Engineer: The target is an aminopeptidase from the Terrabacteria group: MNKFQETIAKIMINNFSLDKSTAILVLTDKSTVKLGQKFRAALVKEEYLADIVIMEDRTKSGEEPPKEAAEKMLNYGLVFCLTKHSLTHTVARKNANSNGIGVITMPGITEDMFLEGAMSADYSLVKKETLEMTTKLTNAKKVIISTGNELKLTIPVEGRKGVPSTGVFKEKAASGNLPSGEAYIAPIEGIAEGKIEINGSIAGIGLLDSPVVLSIEKGRLVSASGESGDQLLSLLGMDDGRMLCELGIGTNHAARLTGNILEDEKAYNTIHVAFGSNHTFGGTIKTNVHIDCVTKEPEMEWEF

The starting minibinder is: MNYEDLQKLELARIGQEQYGLDVRYNPRTGVIILAINDRGPERPRLNRIFDALLPGFIAAIEREQARRDRDRDRDRDRR

Structure prediction before any mutation:
């Protein structure tokens, strides 16, 4: 059995409680179809009932799949979305969940994630560490992040609830990402202060050749260094897109920094700060952007 | 996608009638459905049939994408 096959076999046994009679759909797009076909074939080899639907690429995260694809999802108990852009925040995903159907979104998934990356993690450990970190975030009043040469960012979180993304889906009609492994929280809007050095990656930009220093005043990104910083500011726009909306902590020991945000933000010993929308996980910001900035090896001080 | 690959309509029709296959291509939306309605004891054999067919469908998708990219480039140049 090759490594790709082994990883999928382990995921299906360890991350789900699915009997073999449950019909599975692999929903994929033209950019991802070769991997989608391999994924379906691996499920079939493990004796699952797996079909495939192929659609044109969406143009952005949250764009609805075509009506025929959305309707076909309703014939299954579990749907895996191997697509270029995320279907997480779509009516199609919410409708499938409301009909008792599990939906796992895998935007930007690559084959190597199954071989030596985040899909190959020990998900019992990922779950344990994610839940522990989620509890820590929920109980904290604030988190102080030290990066670079003594840069500090103070992020108040008091009264907010941490959110686990464990990658383990034992309940009916579950939804979430694979690969997974993060705990995150919506900070108190409008009061974070300080600076943070981003040395990993920025969603929409990729791996960073040199660090980017972000300056935050009253919870708002007011400056970002260098060409990559200018690019980030352009992507966020001028208004609520610049509000600090998330602190996340990676918990997946097999996840790597490659410039692919699906995996990057899950990497153990990283954090990410995001700017834009957070109304879906307990915040108050509703806007059309959400951009994660991943940094490696921060020092964190917790106030409880 | 090469339409002749999908327009082996007789094979798809036979599959739908005799094996419970749901094989569809909508050229307006670009959606391709490759599903097996039979969930009983024949399903493992039908899965092997689909595994044999999928590389051909992938190749046809790649050819169609390349054709559409060339057509969009030609149409852009005519603007």
């Amino acid at each position: 059995m090759n490594k790709f096959q082994e990883t999928i076999a382990k995921i299906m046994i360890n991350n789900f409680s699915l009997d073999k009679s449950t019909a599975i759909l692999v929903l994929t797009d033209k950019s991802t179809v070769k991997l989608g076909q391999k994924f379906r074939a691996a499920l079939v080899k493990e004796e699952y009932l797996a079909d495939i639907v192929i659609m044109e690429d969406r143009t952005k995260s949250g764009e609805e799949p075509p009506k025929e694809a959305a309707e076909k999802m309703l014939n299954y108990g579990l749907v895996f979305c191997l697509t270029k852009h995320s279907l997480t925040h779509t009516v199609a995903r919410k409708n499938a969940n409301s009909n008792g159907i599990g939906v796992i979104t895998m935007p930007g998934i690559t084959e190597d994630m199954f071989l030596e990356g985040a899909m190959s993690a020990d998900y019992s450990l990922v779950k344990k560490e994610t839940l522990e970190m989620t509890t820590k975030l929920t109980n904290a009043k604030k988190v102080i992040i030290s990066t670079g040469n003594e840069l500090k960012l103070t992020i108040p979180v008091e009264g907010r609830k941490g959110v686990p993304s464990t990658g383990v889906f034992k309940e009916k009609a579950a939804s979430g990402n694979l690969p997974s492994g993060e705990a995150y929280i919506a900070p108190i809007e409008g009061i974070a202060e300080g600076k943070i050095e981003i040395n990993g990656s920025i969603a929409g930009i990729g791996l960073l050749d040199s660090p980017v220093v972000l300056s935050i005043e009253k919870g708002r990104l007011v400056s970002a260094s260098g060409e990559s910083g200018d690019q980030l500011l352009s992507l966020l726009g001028m208004d609520d897109g610049r509000m600090l909306c998330e602190l996340g902590i990676g918990t997946n020991h097999a996840a790597r920094l490659t410039g692919n945000i699906l995996e990057d933000e899950k990497a153990y010993n990283t954090i990410h700060v995001a700017f834009g929308s957070n109304h879906t996980f307990g915040g108050t910001i509703k806007t059309n952007v959400h951009i994660d900035c991943v940094t490696k090896e921060p020092e964190m001080e917790w106030e409880f | 996608m090469n339409y002749e690959d999908l327009q082996k309509l007789e094979l798809a029709r036979i599959g739908q009638e005799q094996y419970g296959l749901d094989v569809r291509y909508n050229p307006r939306t670009g959606v391709i459905i490759l599903a097996i309605n039979d969930r009983g004891p024949e399903r493992p054999r039908l899965n092997r049939i689909f595994d044999a067919l999928l590389p051909g469908f992938i190749a046809a998708i790649e050819r169609e994408q390349a054709r559409r990219d060339r057509d969009r480039d030609r149409d852009r140049d005519r603007r």

Analyst: Every structure and every effect on binding here is a computational prediction, not a measurement.

Engineer: What happens with binder mutations I to F at position 33 and F to E at position 50?

Analyst: Predicted affinity falls sharply, and the variant has no reliable placement on the target. In the starting design, I33 on the binder's second strand rests against target V53 and K72, and F50 on its second helix against target R40. A ring may crowd the first site, and glutamate offers less nonpolar surface at the second, but either could be responsible.

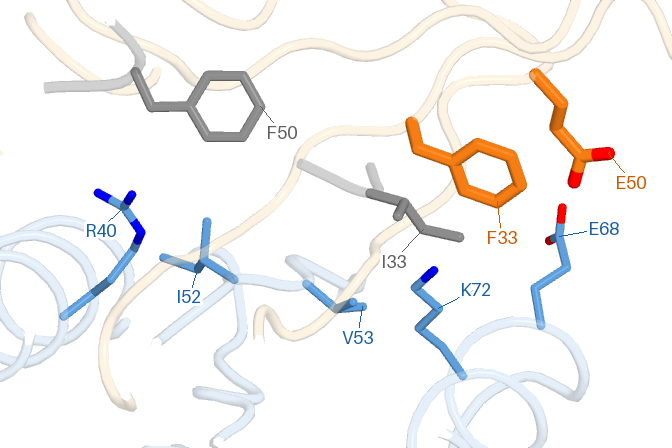
Mutations I33F and F50E overlaid on the earlier pose near target R40, V53 and K72, with old side chains gray, new ones orange and target residues blue. Here and below, any dashes link polar atoms that lie close in one sampled model; the text follows the consensus of the predictions, so the two can differ.

Engineer: What about L to V at position 34, I to N at 36, L to R at 54 and E to D at 64?

Analyst: The set is expected to hurt badly, leaving no dependable pose. Binder L34 normally pairs backbones with target I52, and binder L54 lies against target Q37. Arginine at 54 may be repelled by nearby target R40, though no mutation is isolated.

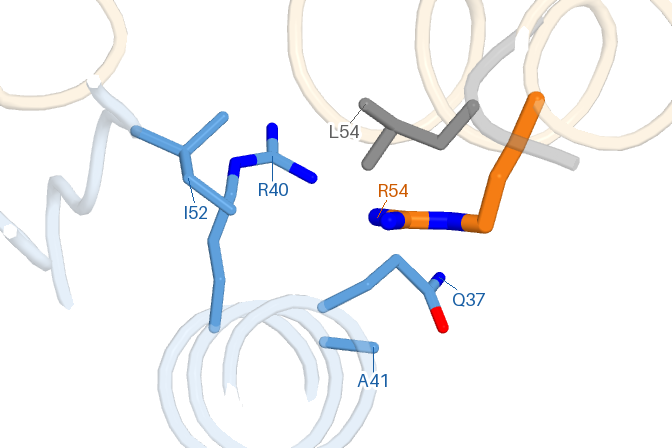
Mutation L54R overlaid on the earlier pose near target Q37, R40 and I52.

Engineer: And N to T at position 2 with F to L at 50?

Analyst: The modelled interaction gets stronger, and this becomes the reference. Position 2 has no lasting target contact either way. Leucine keeps the contact with target R40, while binder N47 gains a hydrogen bond to that arginine and binder L54 reaches target I52. Binder R43 loses a hydrogen bond to the backbone of target A50. The smaller leucine may let the helix settle better, although the mutations come together.

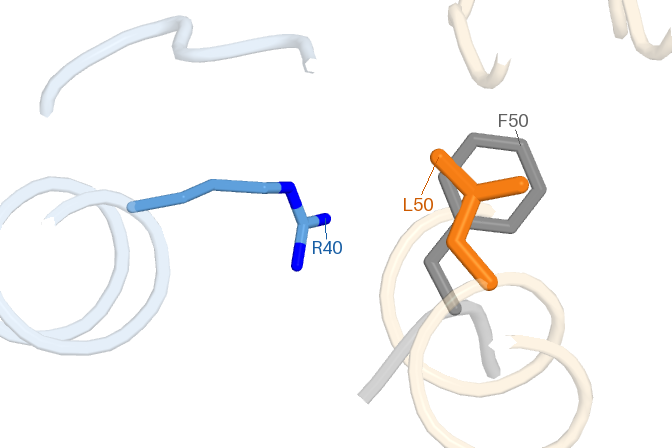
Mutation F50L beside target R40.

Engineer: How about I to V at position 36, R to Q at 39, L to A at 50 and L to P at 54?

Analyst: They are computed to be strongly unfavorable, with no convincing docked arrangement. The reference's leucines cover target R40, Q37 and I52. Alanine removes much of that surface, and proline tends to disrupt a helix, so these are plausible causes.

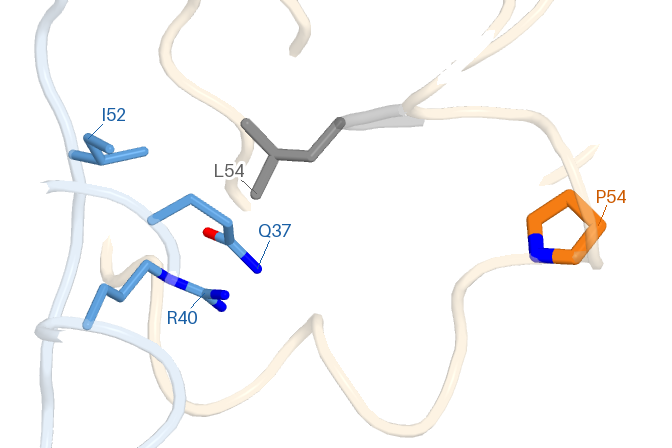
Mutation L54P overlaid on the earlier pose near target Q37, R40 and I52.

Engineer: What follows from R to Y at position 39, R to H at 43, N to H at 47 and E to I at 62?

Analyst: Predicted affinity drops steeply, and the binder's position becomes uncertain. In the reference, binder R43 forms a salt bridge with target D51, binder E62 another with target K34, and binder N47 hydrogen-bonds to target R40. Giving up both charge pairs probably contributes.

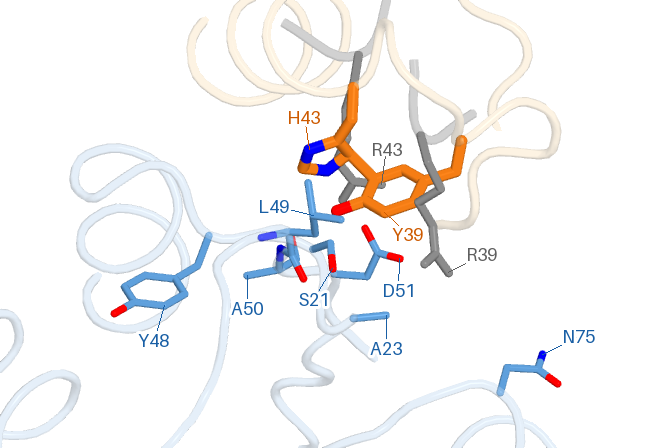
Mutations R39Y and R43H overlaid on the earlier pose near target A23, L49, D51 and N75.

Engineer: Suppose we take I to A at position 32 and R to K at 43?

Analyst: That is expected to hurt. Binder A32 keeps the backbone hydrogen bond with target I54 but loses the side-chain contact. Binder K43 still touches target L49 but drops the salt bridge to target D51, which binder R39 picks up. Either loss could matter.

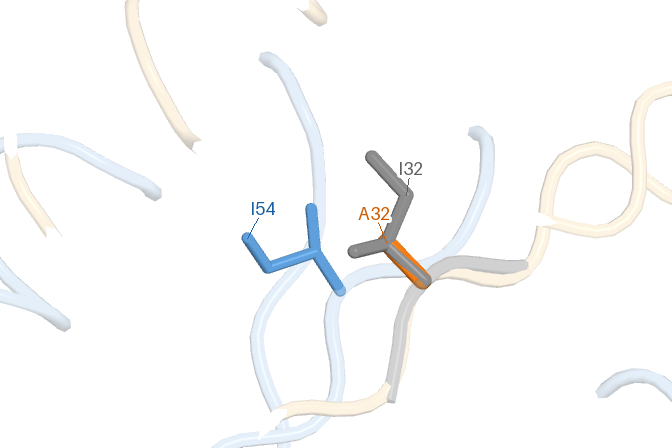
Mutation I32A beside target I54.

Engineer: What do A to N at position 35 and D to F at 51 do?

Analyst: The modelled interaction gets much weaker, and no trustworthy pose emerges. Binder A35 sits against target D51, where a larger residue may not fit. The binder's own D51 forms a salt bridge with target R40, which phenylalanine cannot do.

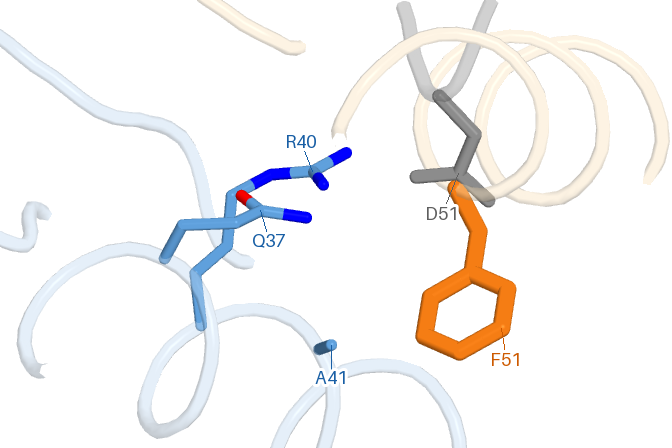
Mutation D51F overlaid on the earlier pose near target Q37, R40 and A41.

Engineer: And T to H at position 29 with I to Y at 32?

Analyst: The pair is computed to be unfavorable. Binder T29, in a loop, hydrogen-bonds to target E68, whereas histidine only grazes E68 and P66. Tyrosine keeps the contacts with target I54 and reaches target K30, and binder G30 gains a backbone bond to target E56. These additions apparently do not compensate.

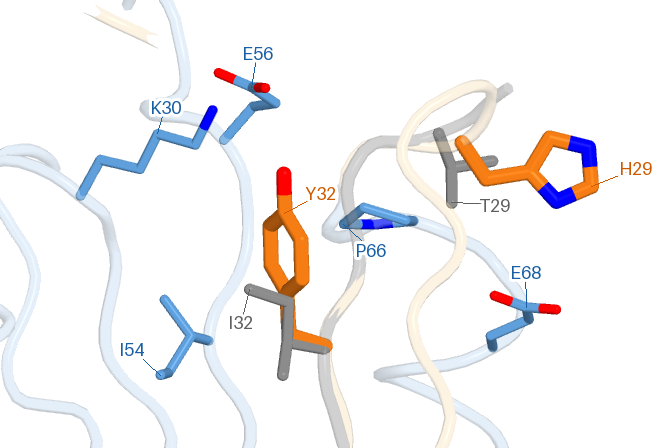
Mutations I32Y and T29H near target K30, I54, E56, P66 and E68.

Engineer: What about I to L at position 32 and N to S at 47?

Analyst: Predicted affinity falls. Leucine preserves both kinds of contact with target I54. Serine still hydrogen-bonds to target R40 but no longer touches target V44, and binder I58 slips away from target K34. Isoleucine's branched shape generally suits strands better than leucine's, which may also count.

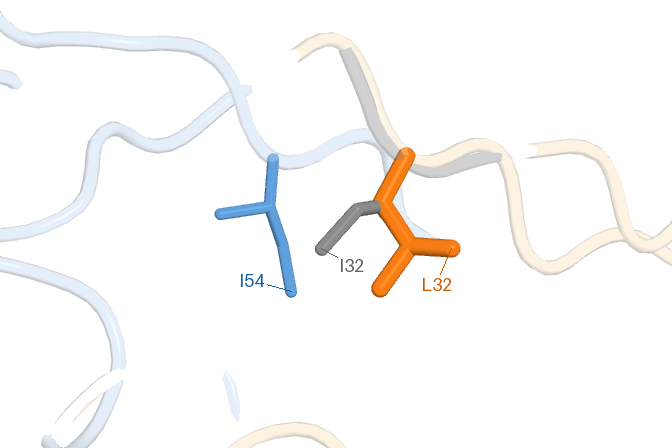
Mutation I32L beside target I54.

Engineer: How do D to Q at position 22 and R to L at 43 fare?

Analyst: They are expected to hurt severely, and the complex has no credible pose. Binder D22, on the first strand, pairs with target K72, and binder R43 with target D51. Neutral replacements cannot form those salt bridges, a likely explanation.

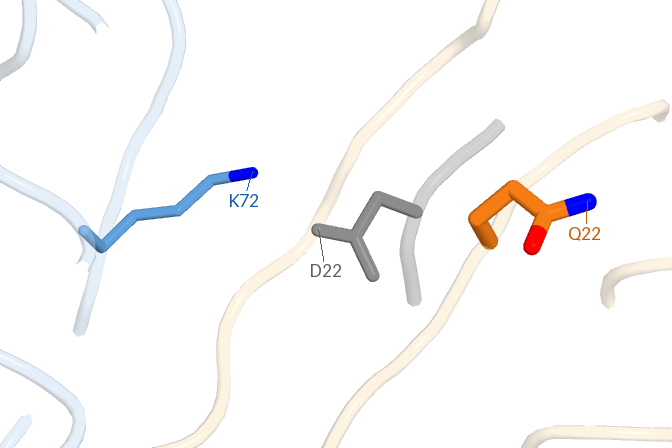
Mutation D22Q overlaid on the earlier pose near target K72.

Engineer: And I to V at position 33 with E to K at 62?

Analyst: The modelled interaction gets weaker. Valine still meets target V53 and K72, with less bulk. Binder K62 touches target K34, but a salt bridge has become a pair of positive charges, which seems the likelier cost.

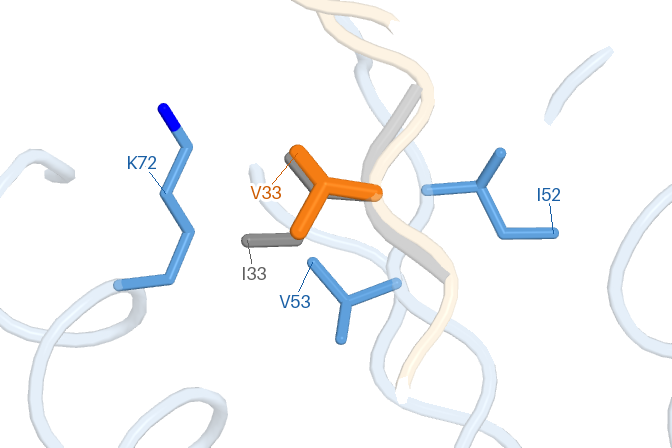
Mutation I33V near target I52, V53 and K72.

Engineer: What comes of V to I at position 31, I to T at 36, L to H at 54 and R to N at 68?

Analyst: Predicted affinity rises, making this the reference. Binder I31 trades target P66 for V53 and A69 while keeping E68, perhaps filling that patch better. Binder T36 retains the backbone hydrogen bond to target D51. Binder H54 hydrogen-bonds to target Q37 but leaves I52. Binder N68 loses both a salt bridge with target E56 and a like-charge approach to target K30. The individual contributions are unresolved.

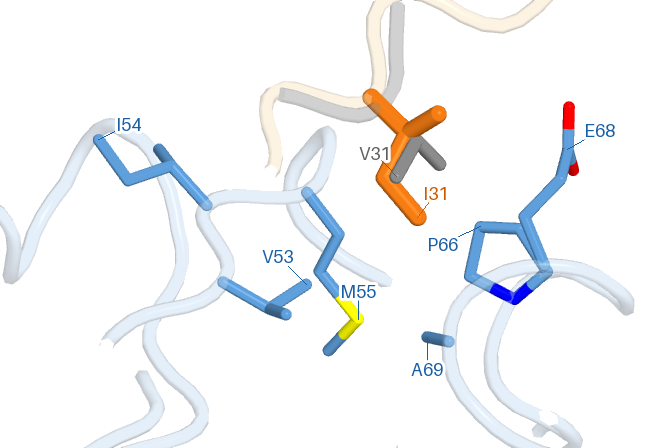
Mutation V31I near target V53, P66, E68 and A69.

Engineer: What if we apply H to L at position 54 and N to R at 68?

Analyst: Those reversions are computed to be favorable and enter the reference. Binder L54 regains target I52, and binder I58 returns to target Q37. Binder R68 again approaches target K30 without recovering its salt bridge, so leucine is the more plausible benefit. With both reverted, the gain over the reference that introduced L50 belongs to I31 and T36, singly or together.

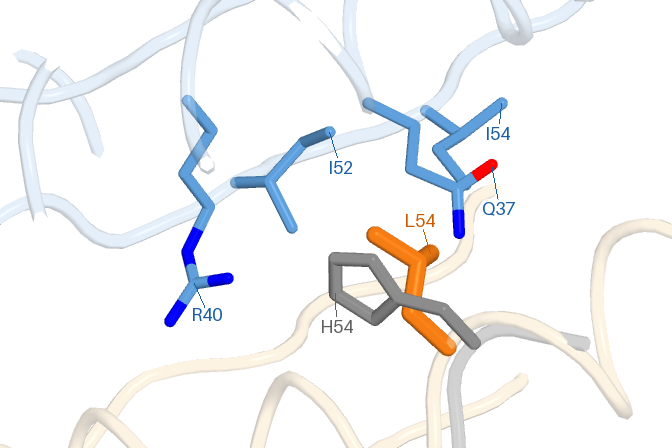
Mutation H54L near target Q37, R40, I52 and I54.

Engineer: And Q to E at position 7 with T to I at 36?

Analyst: Predicted affinity falls a long way. Position 7 has no lasting target contact, and binder I36 keeps the backbone bond to target D51. Binder P44 leaves target L49, and binder N47 loses a backbone bond to target R40. Earlier references tolerate I36, and the contacts do not explain so large a drop.

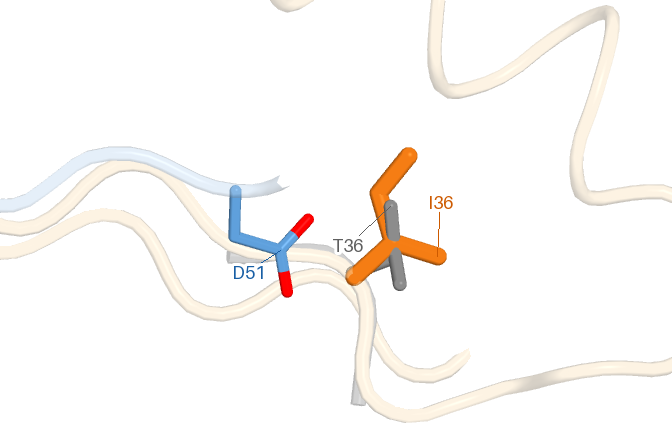
Mutation T36I beside target D51.

Engineer: Which design is best overall, and what does this target want?

Analyst: The best carries T2, I31, T36 and L50, with a confidently modelled interface and much higher predicted affinity than the start: MTYEDLQKLELARIGQEQYGLDVRYNPRTGIIILATNDRGPERPRLNRILDALLPGFIAAIEREQARRDRDRDRDRDRR

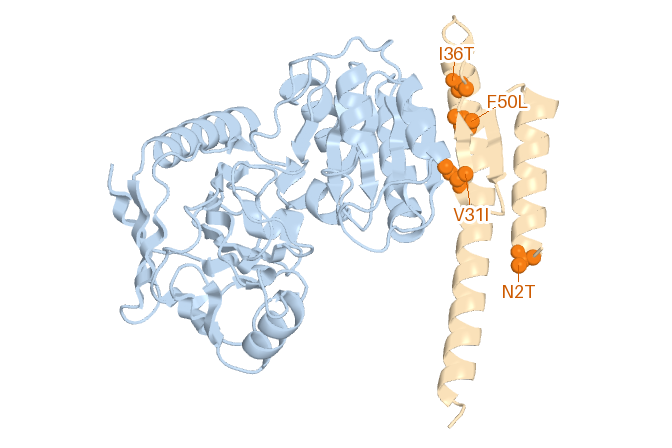
The whole final complex, with the target pale blue, the binder pale orange and side chains that differ from the start as orange spheres.

Analyst: The predictions favor a binder strand that pairs with target I52 and I54 through L34 and I32, with isoleucines at 31 to 33, a small residue at 35 and threonine just beyond at 36. On the binder's helix, they favor aliphatic side chains at 50, 54, 58 and 61, covering target R40, I52, Q37, V33 and I54.

Around that core, they favor binder D22, R43, D51 and E62 opposite target K72, D51, R40 and K34, plus hydrogen bonds from binder T29 to target E68 and binder N47 to target R40. They disfavor variants that remove or reverse those charges, put aromatic rings on the pairing strand, or place proline or arginine at binder position 54, though each warning rests on combined mutations.